Substitutions in a minibinder for an MCP-signal associated domain

The target is the MCP-signal associated domain from Oxalobacteraceae: MFKIFSFLKSGSRTDNVPDLANNQIQEKVARDLDVKSAVLAHENWKLRLTAYLSDQSTENLRPEVICFDDRCDLGKWLHGDAKQCFGDHPRFQSLVGEHKNFHYHASNVVSLKMQGKKEKAELLLNSEFQKCSERVISMLNELGDETVVAQ

The starting binder is: GLSDAFKELGVKAAVAAVEMAKDSDDLEDKIKQIVQMQKGLLEDDEDLEEFIEFIEEAKDEAAEEAAETGNEDLEVVFQVLEIELKFLKASQ

Structure prediction before any mutation:
């Protein structure tokens, strides 16, 4: 049975009882993230921002809140128990960085629209935001695929 | 020049960081995130200077009103705007 995060095997010690207990804790923390819901929430940002830019949304988007990466469910997990368990792993750090960039670009799309710079907002949405969104979703799908295989 | 909405966002974002921060280290990190967002939207040095001038005026108004009223929340706003200015001025 594969562990949910295959990158956790890199550099691990191989042969003692503390590793077994630690693996059980890490498996519980990894299962606490609902990967499918996280993917859907982050895919939905593209639709929300598109509707917002087209004035087809009644949503009050606040860029000063959107820029913070620790308020969504994925962010709470990344900055909570997962950081304690996985914070030293390079792939975990990459996910944190890309997720922070995701929120940064999403907030900038909204801010540009508020400044009346709709064409720049649309360009950002379809360029750097899209690339960052694809990377975050790809990393989350990799986590989900490892979880499915392990089941 | 910079829009009124962008300038007001600069103050509102600093206040939001206070409300969301867990401690002083987290507050500074959140203010760094805000300034990174702001600098990503500022196209040239004239816009940066105009934005800094607006934040300095907002800071001075907060300090003046805090002194007049004794409102401790305005003292916190003053301190946060000082941190925001520090990171805005640290570019290059």
């Amino acid at each position: 049975m594969f562990k949910i995060f295959s990158f956790l095997k890199s550099g691990s010690r191989t042969d003692n009882v503390p590793d077994l207990a630690n693996n059980q804790i890490q498996e519980k923390v990894a299962r606490d993230l609902d990967v499918k819901s996280a993917v859907l929430a982050h895919e939905n940002w593209k639709l929300r921002l598109t509707a917002y830019l087209s004035d087809q949304s009644t949503e009050n988007l606040r860029p000063e809140v959107i820029c913070f990466d620790d308020r969504c469910d994925l962010g709470k997990w990344l900055h909570g128990d997962a950081k304690q368990c996985f914070g030293d792993h390079p792939r975990f750090q990459s996910l944190v960085g890309e997720h922070k960039n995701f929120h940064y670009h999403a907030s900038n799309v909204v801010s540009l629209k508020m400044q009346g710079k709709k064409e720049k907002a649309e360009l950002l949405l379809n360029s750097e935001f899209q690339k960052c969104s694809e990377r975050v979703i790809s990393m989350l799908n990799e986590l989900g695929d490892e979880t499915v295989v392990a089941q | 020049g910079l829009s009124d909405a962008f300038k007001e966002l600069g103050v509102k974002a600093a206040v939001a960081a206070v409300e969301m921060a867990k401690d002083s280290d987290d507050l500074e990190d959140k203010i760094k995130q805000i300034v990174q967002m702001q600098k990503g939207l500022l196209e040239d040095d004239e816009d940066l200077e105009e934005f800094i001038e607006f934040i300095e005026e907002a800071k001075d108004e907060a300090a003046e009103e805090a002194a007049e009223t004794g409102n401790e929340d305005l003292e916190v706003v003053f301190q946060v705007l000082e941190i925001e200015l520090k990171f805005l001025k640290a570019s290059q």

All structures here are predicted by computation, and every outcome is calculated from the modelled interface rather than measured.

What happens if we make L9→I and M20→Q in the binder's first helix? The step is disfavored by the calculation. Isoleucine moves a branch closer to the backbone, and glutamine replaces an oily side chain with a polar one. Neither the start nor the variant has a reliable placement on the target, so contacts cannot explain the difference. The start remains the working design.

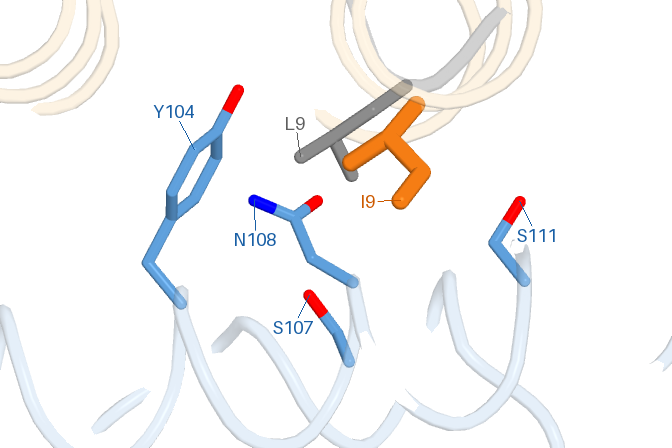
L9→I near target Y104, S107, N108 and S111, with the old binder laid onto the new pose; in close-ups the old side chain is gray, the new one orange and the target's residues blue. Here and below, any dashes link polar atoms that lie close in one sampled model; the text counts only contacts that most of the models share.

How about M20→N, together with G40→L in the binder's second helix? This pair is predicted to impair binding. Position 20 becomes shorter and polar, while position 40 gains a hydrophobic side chain where it had none. The binding pose stays uncertain, and both substitutions are dropped.

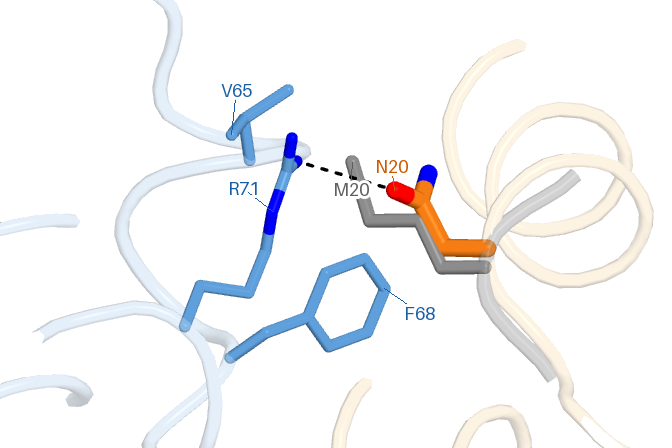
M20→N beside target V65, F68 and R71.

Does L2→I, in the loop at the binder's beginning, make a difference? The calculation disfavors it. The two residues differ in shape but share a size and an oily character, and with no dependable pose we cannot say why leucine fares better.

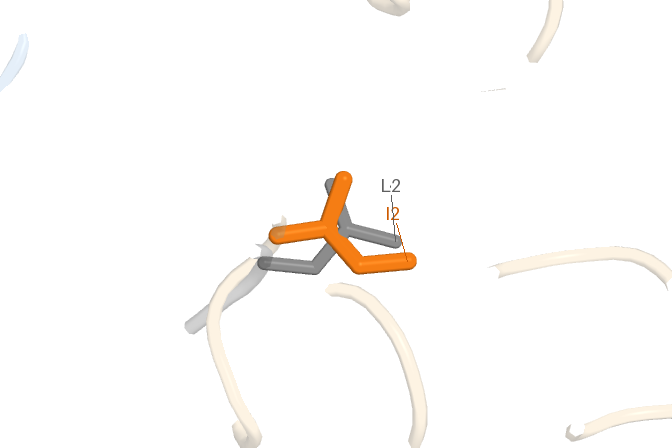
L2→I, with no target residue near enough to be drawn.

Suppose we combine M20→D with L41→Y, in the binder's second helix? Binding is predicted to be impaired. The step brings in a negative charge and a bulky ring with a hydroxyl, but the binder still finds no settled position, and neither change can be blamed individually.

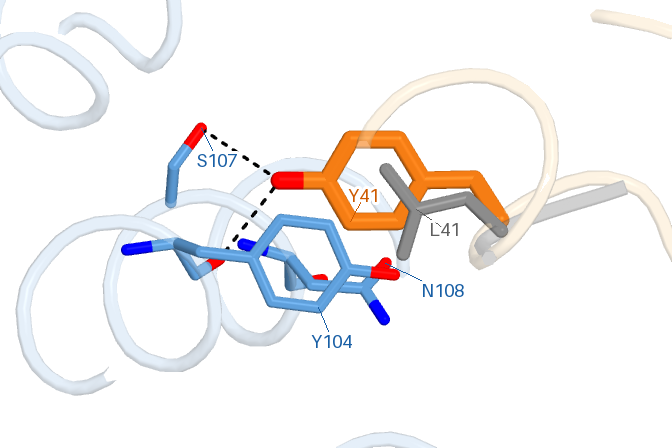
L41→Y near target Y104, S107 and N108, with the old binder laid onto the new pose.

What about M20→W with I34→M, one substitution in each of those helices? The calculation prefers the working design. Both sites stay hydrophobic, with the largest aromatic side chain at 20 and a flexible one at 34, yet no trustworthy interface emerges.

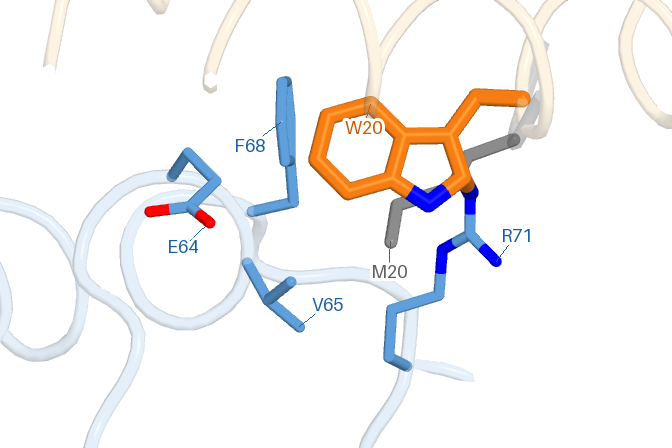
M20→W beside target E64, V65, F68 and R71.

Next, what do S3→R in the binder's opening loop and L9→T in its first helix do? They are predicted to impair binding. Arginine adds a positive charge, and threonine gives up much of leucine's nonpolar surface. The pose is again too uncertain to supply a reason.

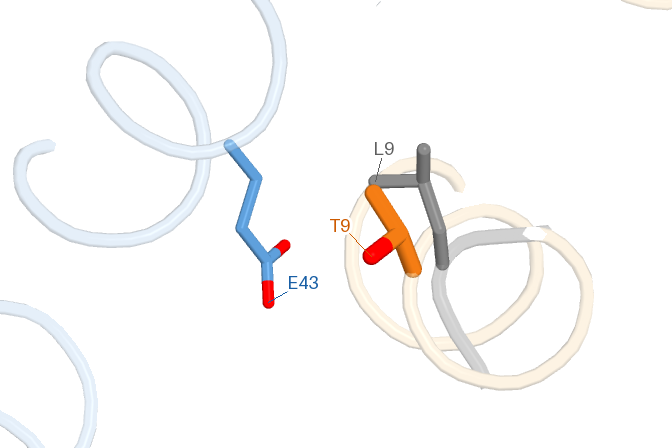
L9→T near the target's E43, with the old binder laid onto the new pose.

And L41→F on its own? This step is disfavored by the calculation. Phenylalanine is like tyrosine without the hydroxyl, so a purely nonpolar ring at 41 does not help the starting binder either. There are no reliable contacts to interpret, and the start is still the working design.

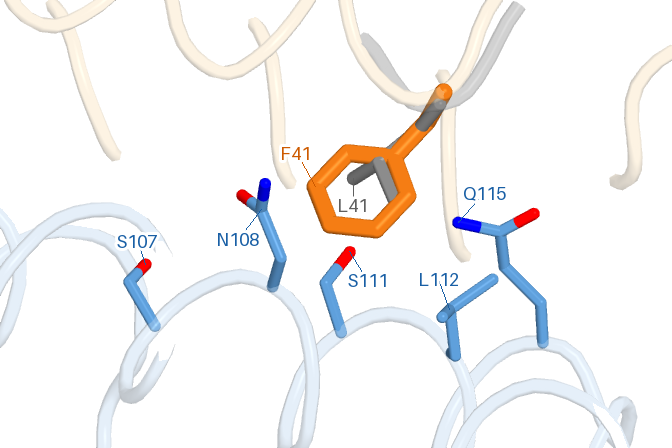
L41→F beside target S107, N108, S111, L112 and Q115.

What follows from V11→L and M20→F, both in the binder's first helix? The pair is predicted to improve binding greatly, and it becomes the working design. The binder now takes a well-defined pose, with F20 lying against the target's V65, F68 and R71. A flat, nonpolar ring plausibly suits this patch, which offers an aliphatic side chain, another ring and the long stem of an arginine.

L11 makes no lasting contact with the target, though leucine favors a helix more than valine does and could help indirectly. Since the two arrive together, we cannot divide the credit. Glutamine, asparagine, aspartate and even aromatic tryptophan at 20 gave no such pose, but each had a different companion substitution.

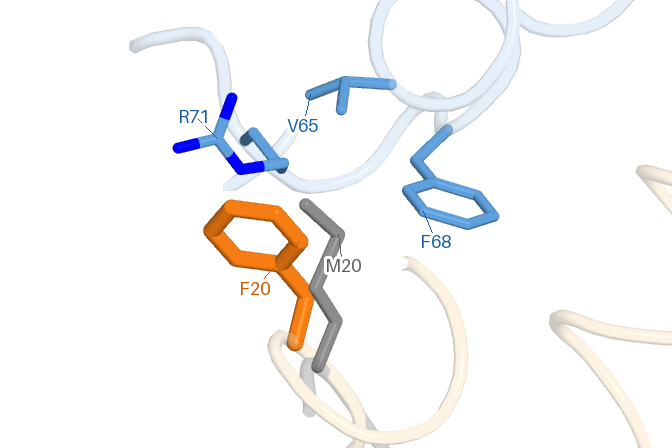
M20→F beside target V65, F68 and R71.

Now what of M37→R in the binder's second helix, with E43→I in the loop after it? The calculation strongly disfavors them, and the defined pose is lost. M37 had rested against the target's C67, while E43 formed salt bridges with the target's K117 and K120. Arginine brings charge to a nonpolar contact, and isoleucine cannot pair with lysines. Either could account for the result, and neither is kept.

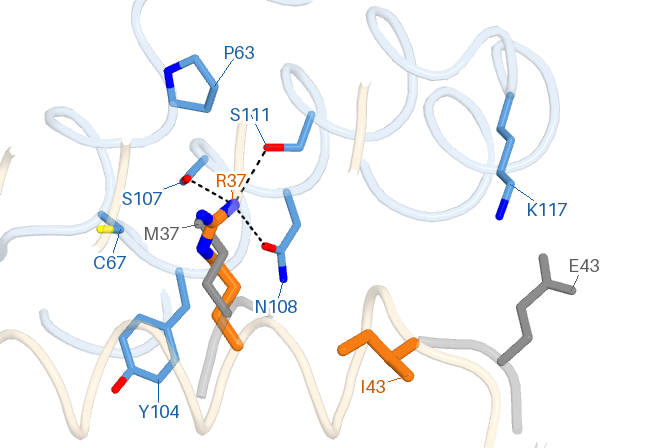
M37→R and E43→I with target P63, C67, Y104, S107, N108, S111 and K117.

Where does L41→V take us? It is predicted to improve binding and joins the working design. Leucine touched the target's N108, S111 and L112; the shorter valine keeps N108 and L112 but lets go of S111. Elsewhere, binder Q33 gains a hydrogen bond to the backbone of target C67. Perhaps the smaller side chain lets the second helix settle differently in this version of the binder.

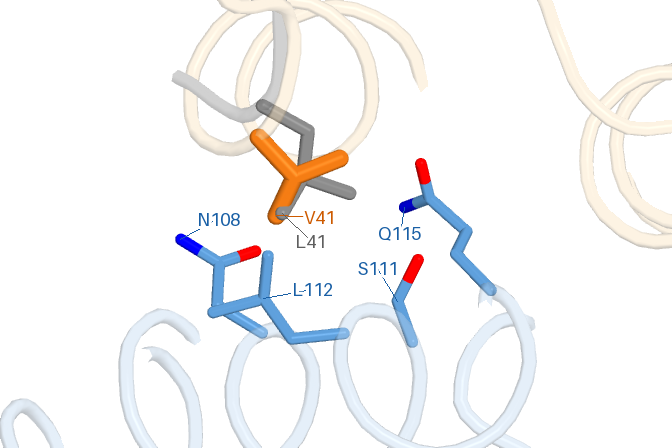
L41→V beside target N108, S111, L112 and Q115.

What if the binder's first helix takes A16→V and E19→T? The step is disfavored by the calculation. A16 sat against the target's E64 and F68, whereas V16 meets only E64, and T19 loses the faint contact that E19 had with target R62. Binder V41 and E43 gain packing on target S111 and K120, respectively, but the Q33 hydrogen bond goes, as does a salt bridge from binder K22 to target D70. Both new residues branch next to the backbone, which helices tend to accommodate poorly, and that may disturb the fit. We leave them behind.

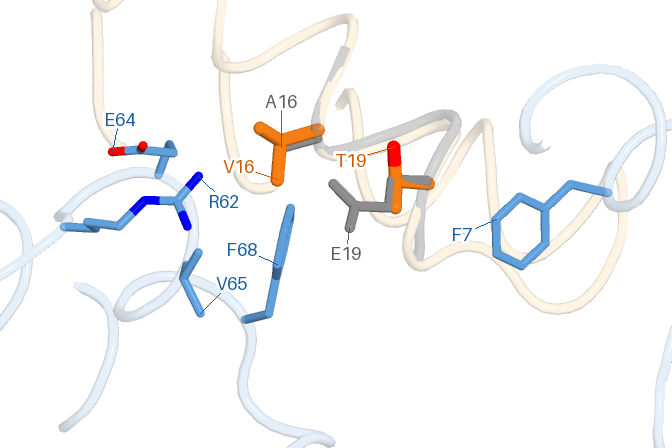
A16→V and E19→T with target F7, R62, E64, V65 and F68, the old binder laid onto the new pose.

How does the binder respond to F6→L in its first helix and I31→G in its second? The calculation favors the pair, and both are carried forward. F6 pressed against the target's Q115, while L6 only grazes S111 and Q115. Position 31 has no stable target contact before or after. Binder A13 comes onto target E64, A16 eases away from E64 and F68, and the K22 salt bridge to D70 is lost. The first helix seems to shift, but these contacts do not explain the gain.

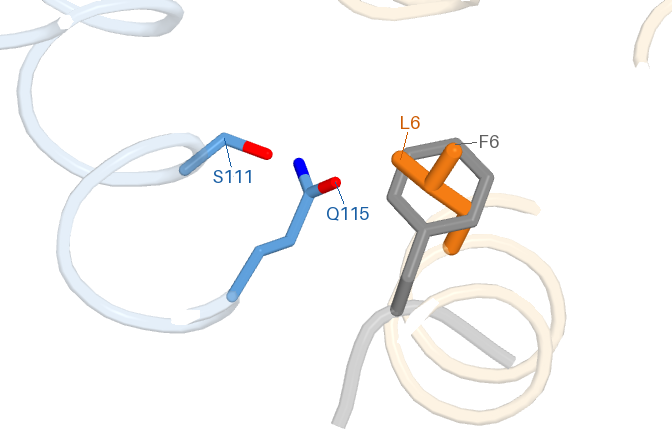
F6→L beside target S111 and Q115.

What do we get from L6→M and K12→M, both in the binder's first helix? Binding is predicted to be severely impaired, so the working design stands. M6 packs against the target's Q115, and M12 lies on target E64 just as K12 did. Binder A16 also replaces A13 against E64. Little packing seems lost, but methionine lacks lysine's positive charge, which may matter beside a glutamate even without a salt bridge. The change at 6 could also contribute.

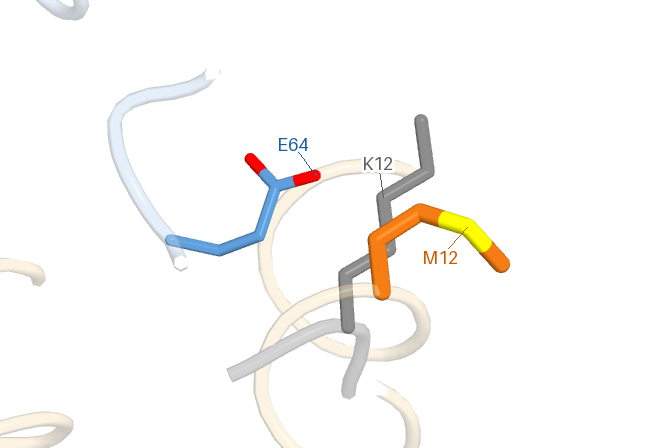
K12→M beside target E64.

What does F20→A do by itself? It is predicted to impair binding and is not kept. The ring spanned the target's V65, F68 and R71, while alanine reaches only F68; once more, binder A16 takes over from A13 on target E64. This step isolates position 20 and supports the idea that the ring earns its place by covering the patch. The pose survives, however, so it does not rest on F20 alone.

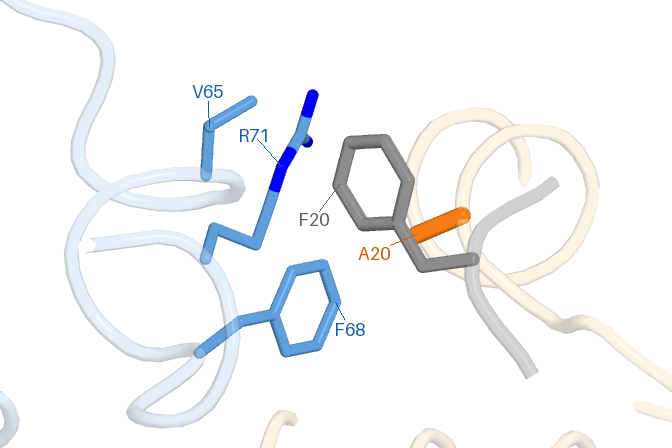
F20→A beside target V65, F68 and R71.

Back in the binder's opening loop, what is the effect of L2→K? The calculation disfavors it. Leucine had no persistent contact with the target, but lysine puts a positive charge close to the target's K117. Binder V41 also trades target N108 for Q115. Repulsion between the lysines is a plausible cost, although it cannot explain the earlier result with uncharged isoleucine. L2 stays.

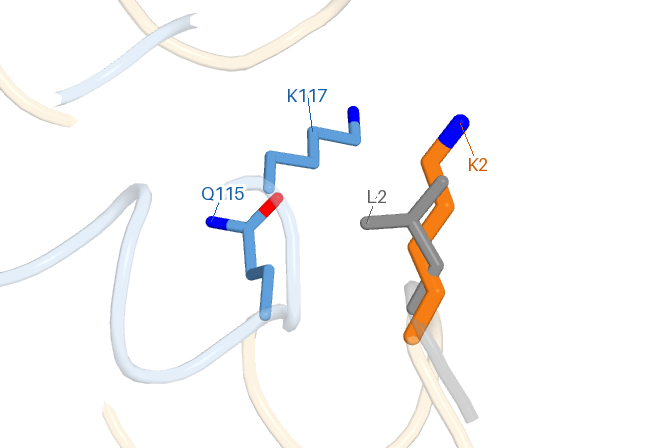
L2→K near target Q115 and K117.

What happens with V41→L, accompanied by F87→R in the binder's fourth helix? This step is predicted to improve binding and becomes the working design. The restored leucine adds the target's S111 to valine's contacts with N108 and L112, and the backbone of binder M37 gains a hydrogen bond to N108. Position 87 has no regular target contact with either residue.

Valine was favored over leucine earlier, but positions 6 and 31 have since changed, and R87 arrives in the same step. The preference at 41 may depend on its surroundings, or R87 may help indirectly; we cannot tell which.

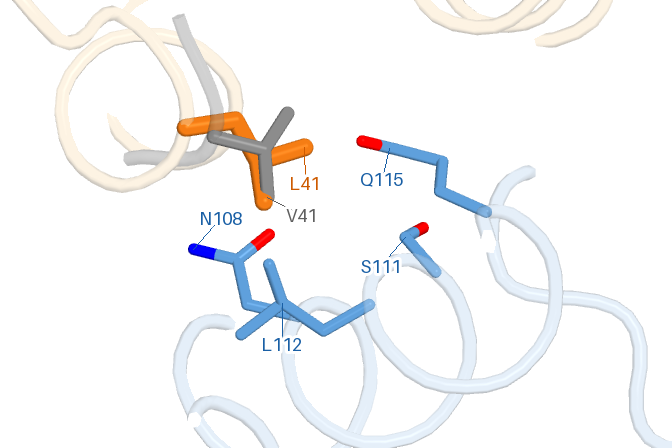
V41→L beside target N108, S111, L112 and Q115.

And if the binder's first helix receives K12→Y and A16→R? The pair is heavily disfavored by the calculation, and the binder no longer holds a reliable pose. K12 had lain against the target's E64, with A16 just brushing E64 and F68. Tyrosine removes the positive charge at 12, and arginine may be too large for the space at 16. Either is a plausible cause, and both are discarded.

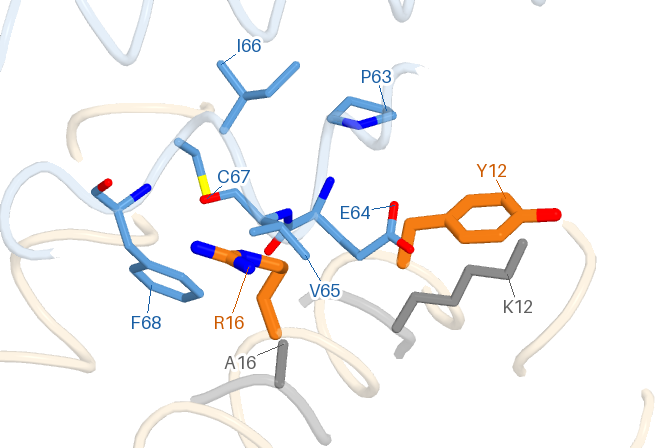
K12→Y and A16→R with target P63, E64, V65, I66, C67 and F68, the variant laid onto the earlier design's pose.

The best design overall carries F6→L, V11→L, M20→F, I31→G and F87→R, with leucine back at 41. It has a confidently modelled interface and is predicted to bind far better than the start.

Its sequence is: GLSDALKELGLKAAVAAVEFAKDSDDLEDKGKQIVQMQKGLLEDDEDLEEFIEFIEEAKDEAAEEAAETGNEDLEVVFQVLEIELKRLKASQ

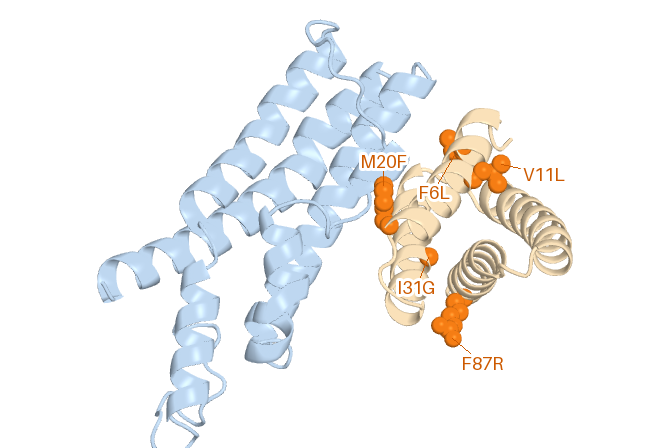
The whole final complex, with the target pale blue, the binder pale orange and side chains that differ from the start as orange spheres.

So what does this target want? The predictions favor nonpolar cover for the region around its F68. Binder F20 spans target V65, F68 and R71, while binder A17, K30, Q33 and I34 also gather on F68, and M37 meets C67. Phenylalanine at 20 has direct support from a single substitution. Along the target's neighboring helix, binder Q33 and Q36 rest on Y104, L41 on N108, S111 and L112, and L6 on Q115. A modest aliphatic side chain, leucine or valine, appears to suit position 41.

Around that packing, the predictions favor complementary charge: binder E43 with target K117 and K120, and binder K30 and K22 with target D70, the K22 salt bridge being present again in the final model. Binder Q33 also hydrogen-bonds to target D69, while binder D26 sits near the like-charged D70, a possible liability that remains untested. Near the target's P63 and E64, the favored design has L9, K12 and small alanines at 13 and 16.

The calculations argue against trimming F20 to alanine or placing a positive charge near target K117. More tentatively, since these changes came in pairs, they also argue against enlarging A16, removing the charge of K12 or E43, and putting a charge at 37.